Researcher: Which surface of this Bacteroides DUF1573 domain-containing protein does the 94-residue minibinder cover?

Target: MISENLIDLGEFFLTIPQHCTFTLKNVGDDLLVIDDVITSCGCTSVVYSREPVQPGKSLDLAVTYKADHPEHFNKTITVYCNVPDSPLQLKITGDAQ

Starting binder: SSANLSPAEKAALRRRLRREVKKMIGMTKKKLEELGGEGAEIMAKVEAMEEENDEEMDEAQLRAKKQKLAQYQDEADSMLERRKRRRAKKAKNQ

Structure prediction before any mutation:
């Protein structure tokens, strides 16, 4: 289970990288294993532990977004893991200026 | 590291990647169906990807396919959001 699947970063200046965190909680009975995390462009980076997550524990996906031009954006982070609903899709949105 | 995988482990990895590609194609097609005609060009590309023989692809090719599908999903999302904004603006102006 994920705490939130969309984070709006709001308005920000291009020179300031934005940071946010998605939290995945293992609500199942088995270890949660992250197989891969895919982003659509180099403007979005994700740092996360590949260590299996015990039942009842959580994993943080630390996201950094750095825009290279003014834009309203929608970017998807796709998380492949060993759950039936995989892949999980997370979104960030915002207005870089 | 993945560089030290046995032949059996490499085969298992490719099987996982093929399953992931198939799931991603399905998710992408659902999103493009919501777009209708605006998504037709991308849908044709995704359908062509669906017809490829994934069993002949190595790890790098399968990962590239996953990356391309992620790009198509973002493009579809951008189109859906622009449509939503147009409809909201039209409603406000009525």
């Amino acid at each position: 289970m994920i705490s939130e699947n969309l984070i709006d970063l709001g308005e920000f200046f291009l020179t300031i990288p934005q940071h946010c965190t998605f939290t995945l909680k293992n609500v199942g009975d088995d270890l949660l294993v992250i197989d891969d995390v895919i982003t659509s462009c180099g403007c979005t980076s994700v740092v996360y532990s590949r260590e299996p997550v015990q039942p009842g524990k959580s994993l943080d996906l630390a996201v950094t977004y750095k825009a290279d031009h003014p834009e309203h954006f929608n970017k998807t982070i796709t998380v492949y893991c060993n759950v039936p609903d995989s892949p999980l899709q997370l979104k960030i949105t915002g207005d870089a200026q | 590291s993945s560089a030290n995988l046995s032949p059996a482990e490499k085969a298992a990895l490719r099987r996982r990647l093929r399953r992931e590609v198939k799931k991603m194609i399905g998710m992408t097609k659902k999103k493009l169906e919501e777009l209708g005609g605006e998504g037709a060009e991308i849908m044709a590309k995704v359908e062509a990807m669906e017809e490829e023989n994934d069993e002949e692809m190595d790890e790098a090719q399968l990962r590239a396919k996953k990356q391309k599908l992620a790009q198509y999903q973002d493009e579809a999302d951008s189109m859906l959001e622009r449509r939503k904004r147009r409809r909201a603006k039209k409603a406000k102006n009525q």

Modeller: Mostly a face of strands and loops, running from the target's acidic Asp35 and Asp36 past Tyr80 and Thr76 to His72. The binder lays helices 1 and 3 across it. Every structure and effect on binding here is computed, not measured.

Researcher: What is the net effect of tyrosine in place of the binder's Glu20, phenylalanine in place of Met27, leucine in place of Asp74 and aspartate in place of Glu81?

Modeller: A large predicted loss, with no reliable bound arrangement. Leucine cannot make Asp74's side-chain hydrogen bonds to the target's Ser40 and Thr76, but the other changes could also be responsible.

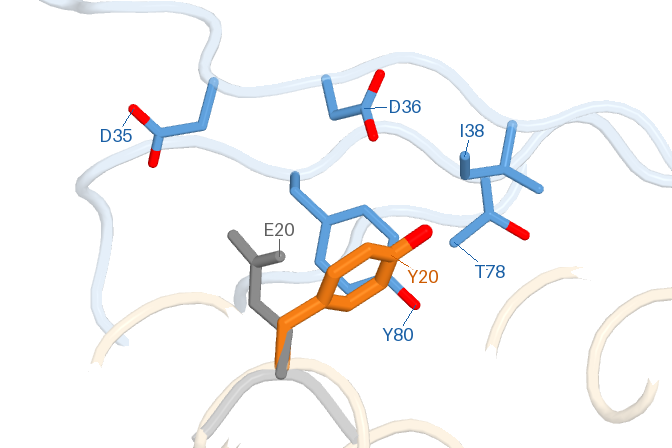
Tyrosine in place of Glu20, overlaid on the earlier pose near target Asp35 and Tyr80, with the old side chain gray, the new orange and target residues blue. Only one of the repeated predictions is pictured each time, with dashes for its possible hydrogen bonds; the text follows the consensus of the predictions, so the two can differ.

Researcher: Is a design with aspartate in place of Gln67 worth synthesizing for tighter binding?

Modeller: No, it probably binds far worse, and its placement is uncertain. Gln67, on helix 3, hydrogen-bonds to the target backbone at Thr39 and Ser40. Aspartate is shorter and cannot donate hydrogen bonds, which may explain the loss.

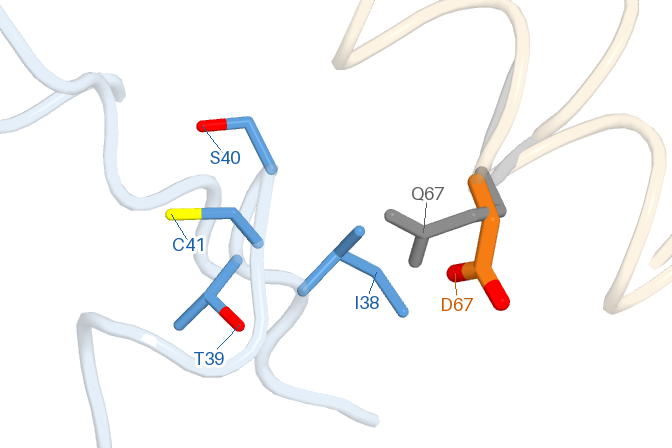
Aspartate in place of Gln67, near target Thr39 and Ser40.

Researcher: Would leucine in place of Lys66 raise or lower binding?

Modeller: Raise it, most likely, so this becomes the running best. Lysine forms a salt bridge with the target's Asp36 and rests against Ile38 and Tyr80. Leucine keeps those nonpolar contacts and plausibly suits them better, while the binder's Arg16 switches its salt bridge from Asp35 to Asp36.

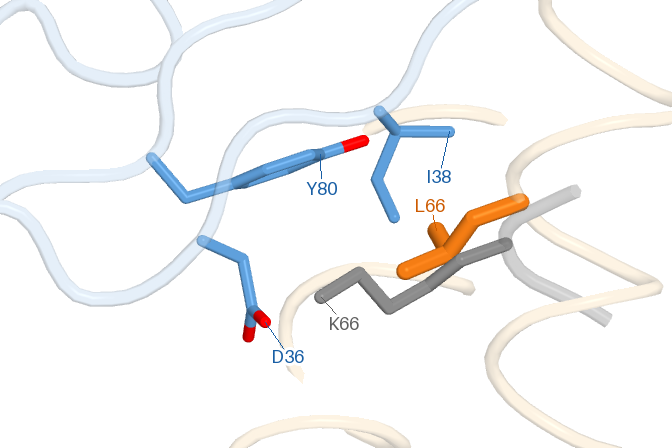
Leucine in place of Lys66, near target Asp36, Ile38 and Tyr80.

Researcher: What is the net effect of tyrosine in place of both Arg16 and Arg85, glutamate in place of Asp74 and tryptophan in place of Asp77?

Modeller: A large predicted loss, without a dependable complex. The binder gives up the charges that pair Arg16 with the target's Asp36 and Asp77 with its Lys91. The other changes may disturb hydrogen bonds to Thr76 and His72, so the cause is unresolved.

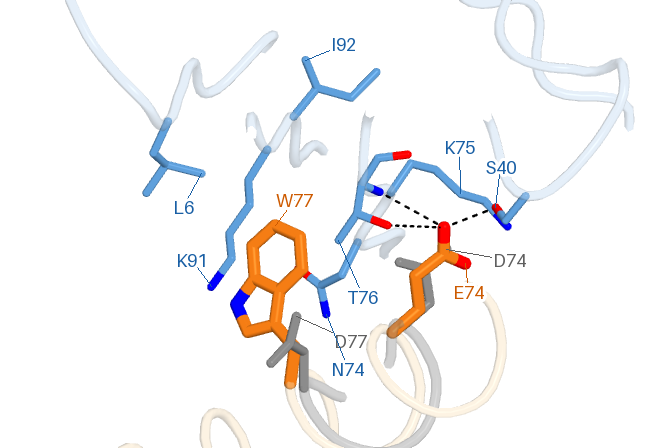
Glutamate in place of Asp74 and tryptophan in place of Asp77, near target Thr76 and Lys91.

Researcher: Is tyrosine in place of Gln73 worth making?

Modeller: No, predicted binding is far worse. Glutamine hydrogen-bonds from helix 3 to the target's Gln89. With tyrosine there is no trustworthy placement, and that lost bond alone hardly explains such a drop.

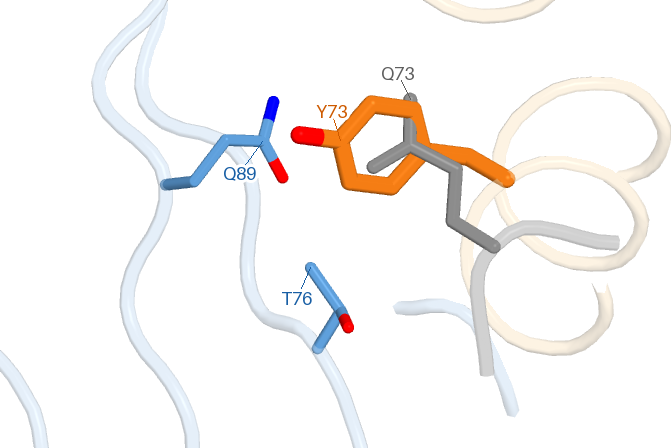
Tyrosine in place of Gln73, near target Thr76 and Gln89.

Researcher: Would binding rise or fall with asparagine in place of Glu20, valine in place of both Met27 and Leu66, and glutamine in place of Glu81?

Modeller: It is expected to fall sharply, with docking left uncertain. The shorter side chains may pull away from the target's Tyr80, Pro87 and Ile38, and glutamine could alter Glu81's hydrogen bonds to target His72 and Asn74. None is isolated.

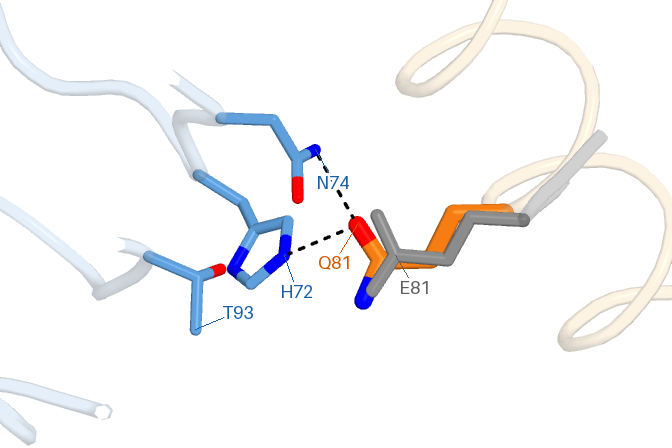
Glutamine in place of Glu81, near target His72 and Asn74.

Researcher: What is the net effect of tryptophan in place of Gln73?

Modeller: A predicted gain, and it joins Leu66 in the running best. The hydrogen bond to the target's Gln89 gives way to a broad ring lying against both Thr76 and Gln89. Since tyrosine fares badly, the benefit seems to depend on tryptophan's size or shape.

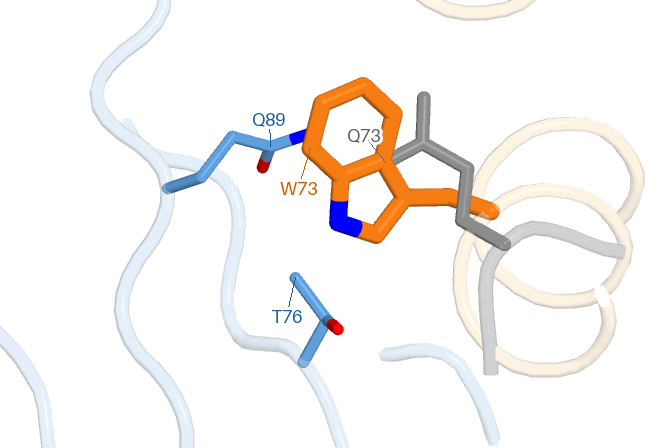
Tryptophan in place of Gln73, near target Thr76 and Gln89.

Researcher: Is glutamine in place of Asp74 worth synthesizing?

Modeller: No, it probably binds far worse, with no settled position on the target. Aspartate hydrogen-bonds to the target's Ser40 and Thr76, including the Thr76 backbone, and lies beside Lys75. A longer, neutral side chain presumably cannot reproduce that fit.

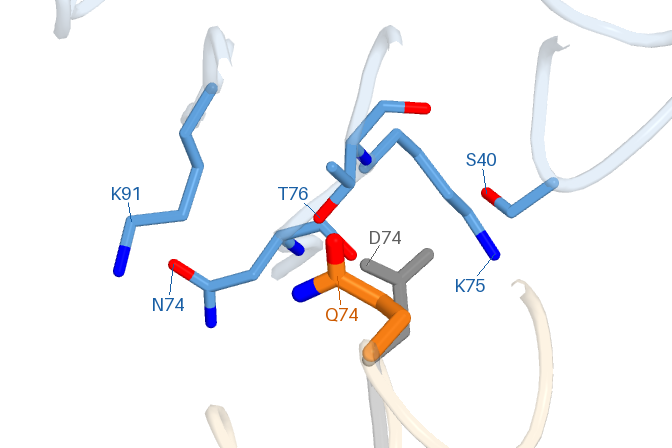
Glutamine in place of Asp74, overlaid on the earlier pose near target Ser40 and Thr76.

Researcher: Would binding rise or fall with tyrosine in place of Lys23, methionine in place of Leu66, threonine in place of Asp74 and tryptophan in place of Asp77?

Modeller: Fall steeply, most likely; no credible complex emerges. Lys23's hydrogen bond to the target's Ser86 backbone, Asp74's network and Asp77's salt bridge are all at stake. Replacing Asp74 could suffice, but the changes cannot be separated.

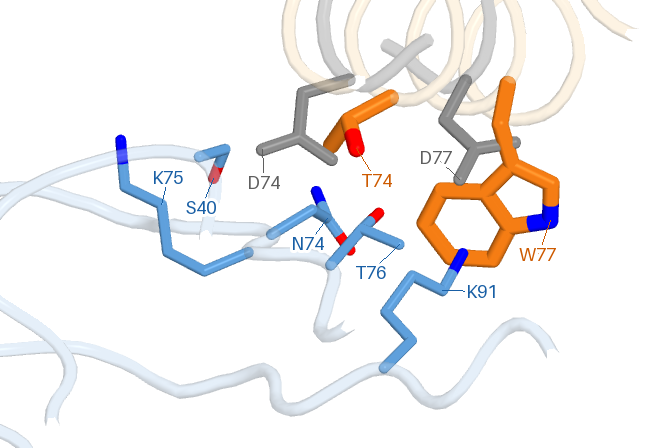
Threonine in place of Asp74 and tryptophan in place of Asp77, overlaid on the earlier pose near target Thr76 and Lys91.

Researcher: What is the net effect of alanine in place of Met27?

Modeller: A large predicted loss, leaving the binding mode unclear. Methionine reaches from helix 1 to the target's Pro87. Alanine is probably too small to cover that nonpolar ring.

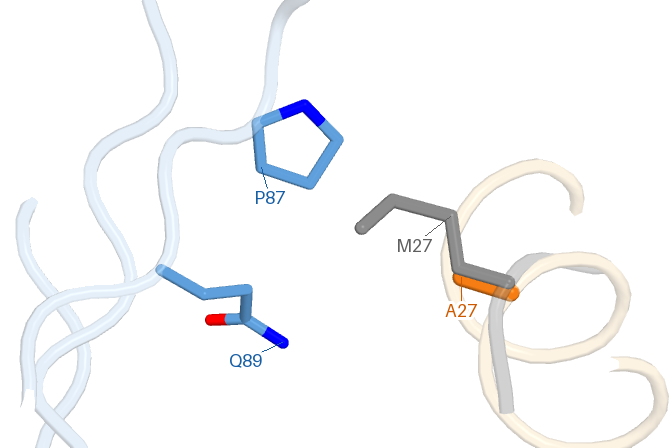
Alanine in place of Met27, overlaid on the earlier pose near target Pro87 and Gln89.

Researcher: Is leucine in place of Glu20 worth making?

Modeller: No, it is predicted to bind far worse and finds no convincing placement. Glutamate touches the target's Tyr80 and sits near the like charges of Asp35 and Asp36. Removing that repulsion is apparently not enough; leucine may be a poor neighbour for those carboxylates.

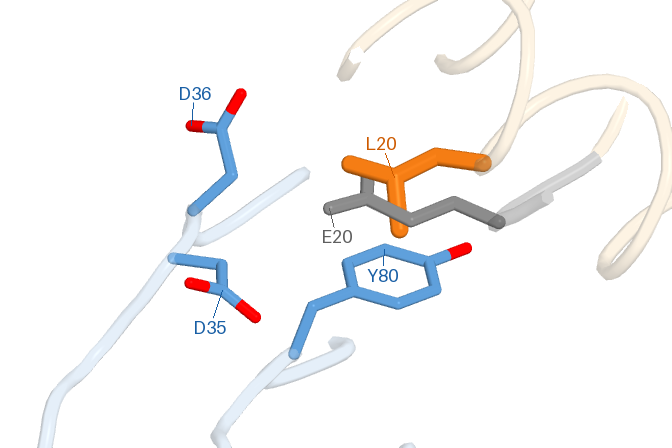
Leucine in place of Glu20, near target Asp35, Asp36 and Tyr80.

Researcher: Would binding rise or fall with tyrosine in place of Glu20, isoleucine in place of Leu32, and asparagine in place of both Ala60 and Ser78?

Modeller: Rise, most likely, and all four enter the running best. Tyr20 removes the like charge, lies against the target's Tyr80, and hydrogen-bonds to Asp35 and the Cys81 backbone. Asn78 hydrogen-bonds to the target's Asn74, which serine only grazes. Ile32 and Asn60 make no lasting contact. The credit cannot be divided, but Tyr20's earlier poor showing probably reflects the residues accompanying it.

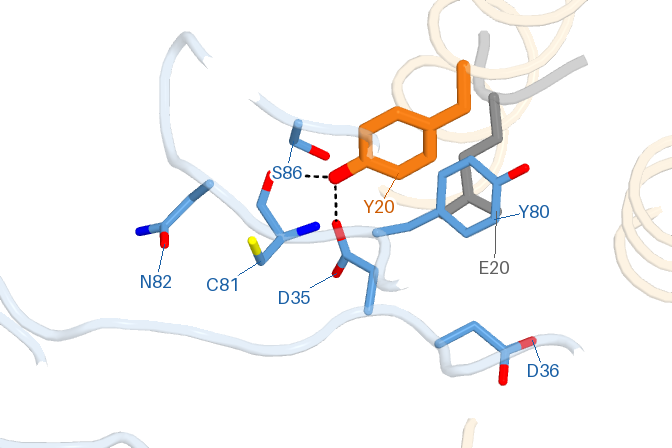
Tyrosine in place of Glu20, near target Asp35, Tyr80 and Cys81.

Researcher: What is the net effect of alanine in place of Val21?

Modeller: Essentially none is predicted, so valine stays. Neither side chain engages the target consistently, and small contact gains along helix 3 bring no clear advantage.

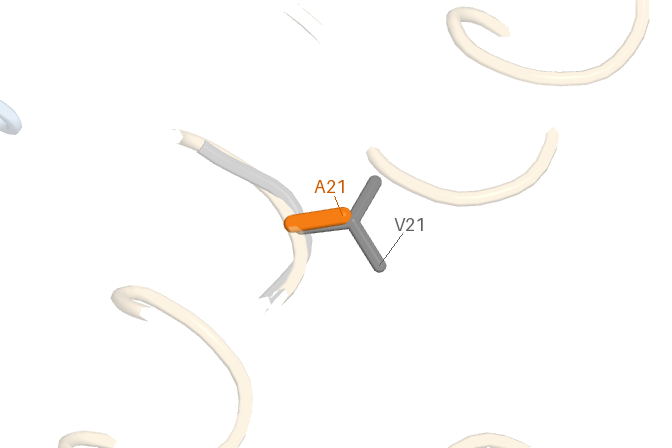
Alanine in place of Val21, with no target residue close enough to draw.

Researcher: Is isoleucine in place of Asp74 worth synthesizing?

Modeller: No, it probably binds far worse, and its docking is unreliable. Isoleucine's side chain offers no hydrogen bonds to the target's Ser40 or Thr76. Together with the glutamine result, this suggests the site needs aspartate's short reach and carboxylate.

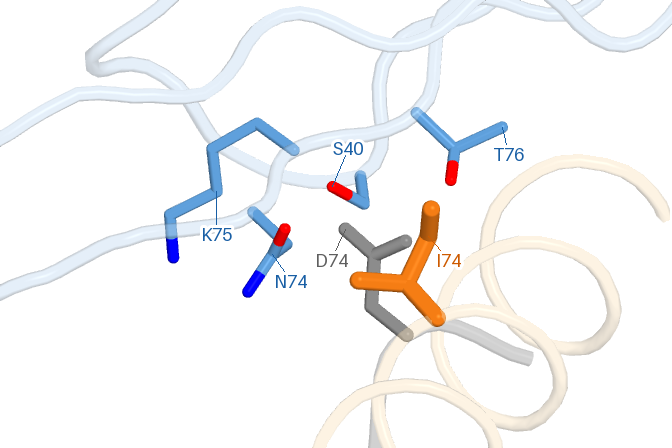
Isoleucine in place of Asp74, overlaid on the earlier pose near target Ser40 and Thr76.

Researcher: Would binding rise or fall with methionine in place of Ser1, threonine in place of Leu13, serine in place of Tyr20 and tyrosine in place of Trp73?

Modeller: Fall, most likely. Ser20 still touches the target's Tyr80 but loses tyrosine's hydrogen bonds, Thr13 lets go of target Asp35, and Tyr73 meets target Gln89 without covering Thr76. Position 1 remains marginal. Any of those losses could contribute.

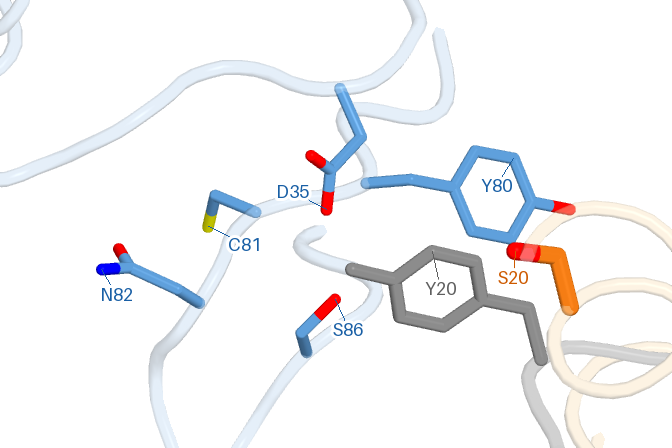
Serine in place of Tyr20, near target Asp35, Tyr80 and Cys81.

Researcher: What is the net effect of leucine in place of Tyr20?

Modeller: A large predicted loss. Leucine nestles against the target's Tyr80 and Pro87, but the hydrogen bonds to Asp35 and Cys81 disappear, as does the binder's Leu13 contact with Asp35. Nonpolar contact alone seems insufficient here.

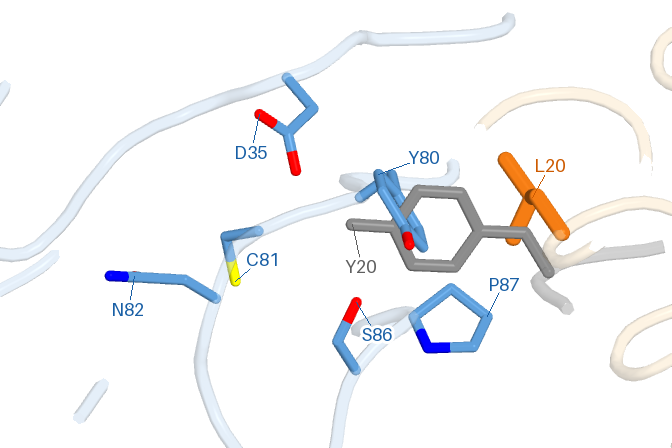
Leucine in place of Tyr20, near target Asp35, Tyr80 and Pro87.

Researcher: Which design is best overall?

Modeller: The one carrying Tyr20, Ile32, Asn60, Leu66, Trp73 and Asn78. It is predicted to bind far better than the start, with a confidently modelled interface.

Final binder: SSANLSPAEKAALRRRLRRYVKKMIGMTKKKIEELGGEGAEIMAKVEAMEEENDEEMDENQLRAKLQKLAQYWDEADNMLERRKRRRAKKAKNQ

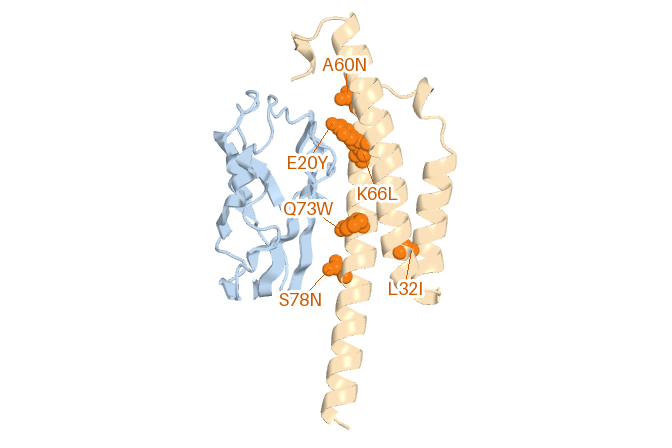
The final complex, with the target pale blue, the binder pale orange and side chains that differ from the start as orange spheres.

Researcher: What does this target want from a binder?

Modeller: On helix 1, the predictions favor Tyr20, combining a ring against the target's Tyr80 with a hydroxyl for hydrogen bonding, and Met27, long enough to reach its Pro87. On helix 3, they favor nonpolar Leu66 against the target's Ile38 and Tyr80, broad Trp73 over its Thr76 and Gln89, and short, acidic Asp74 bonded to its Ser40 and Thr76.

Around these, the binder's Arg16 and Arg63 pair with target Asp35 and Asp36, its Asp77 and Glu81 pair with target Lys91, and Lys23 and Asn78 add hydrogen bonds, though none of these is changed alone. The predictions argue against replacing the binder's Asp74, and against leucine at 20, alanine at 27, aspartate at 67 or tyrosine at 73.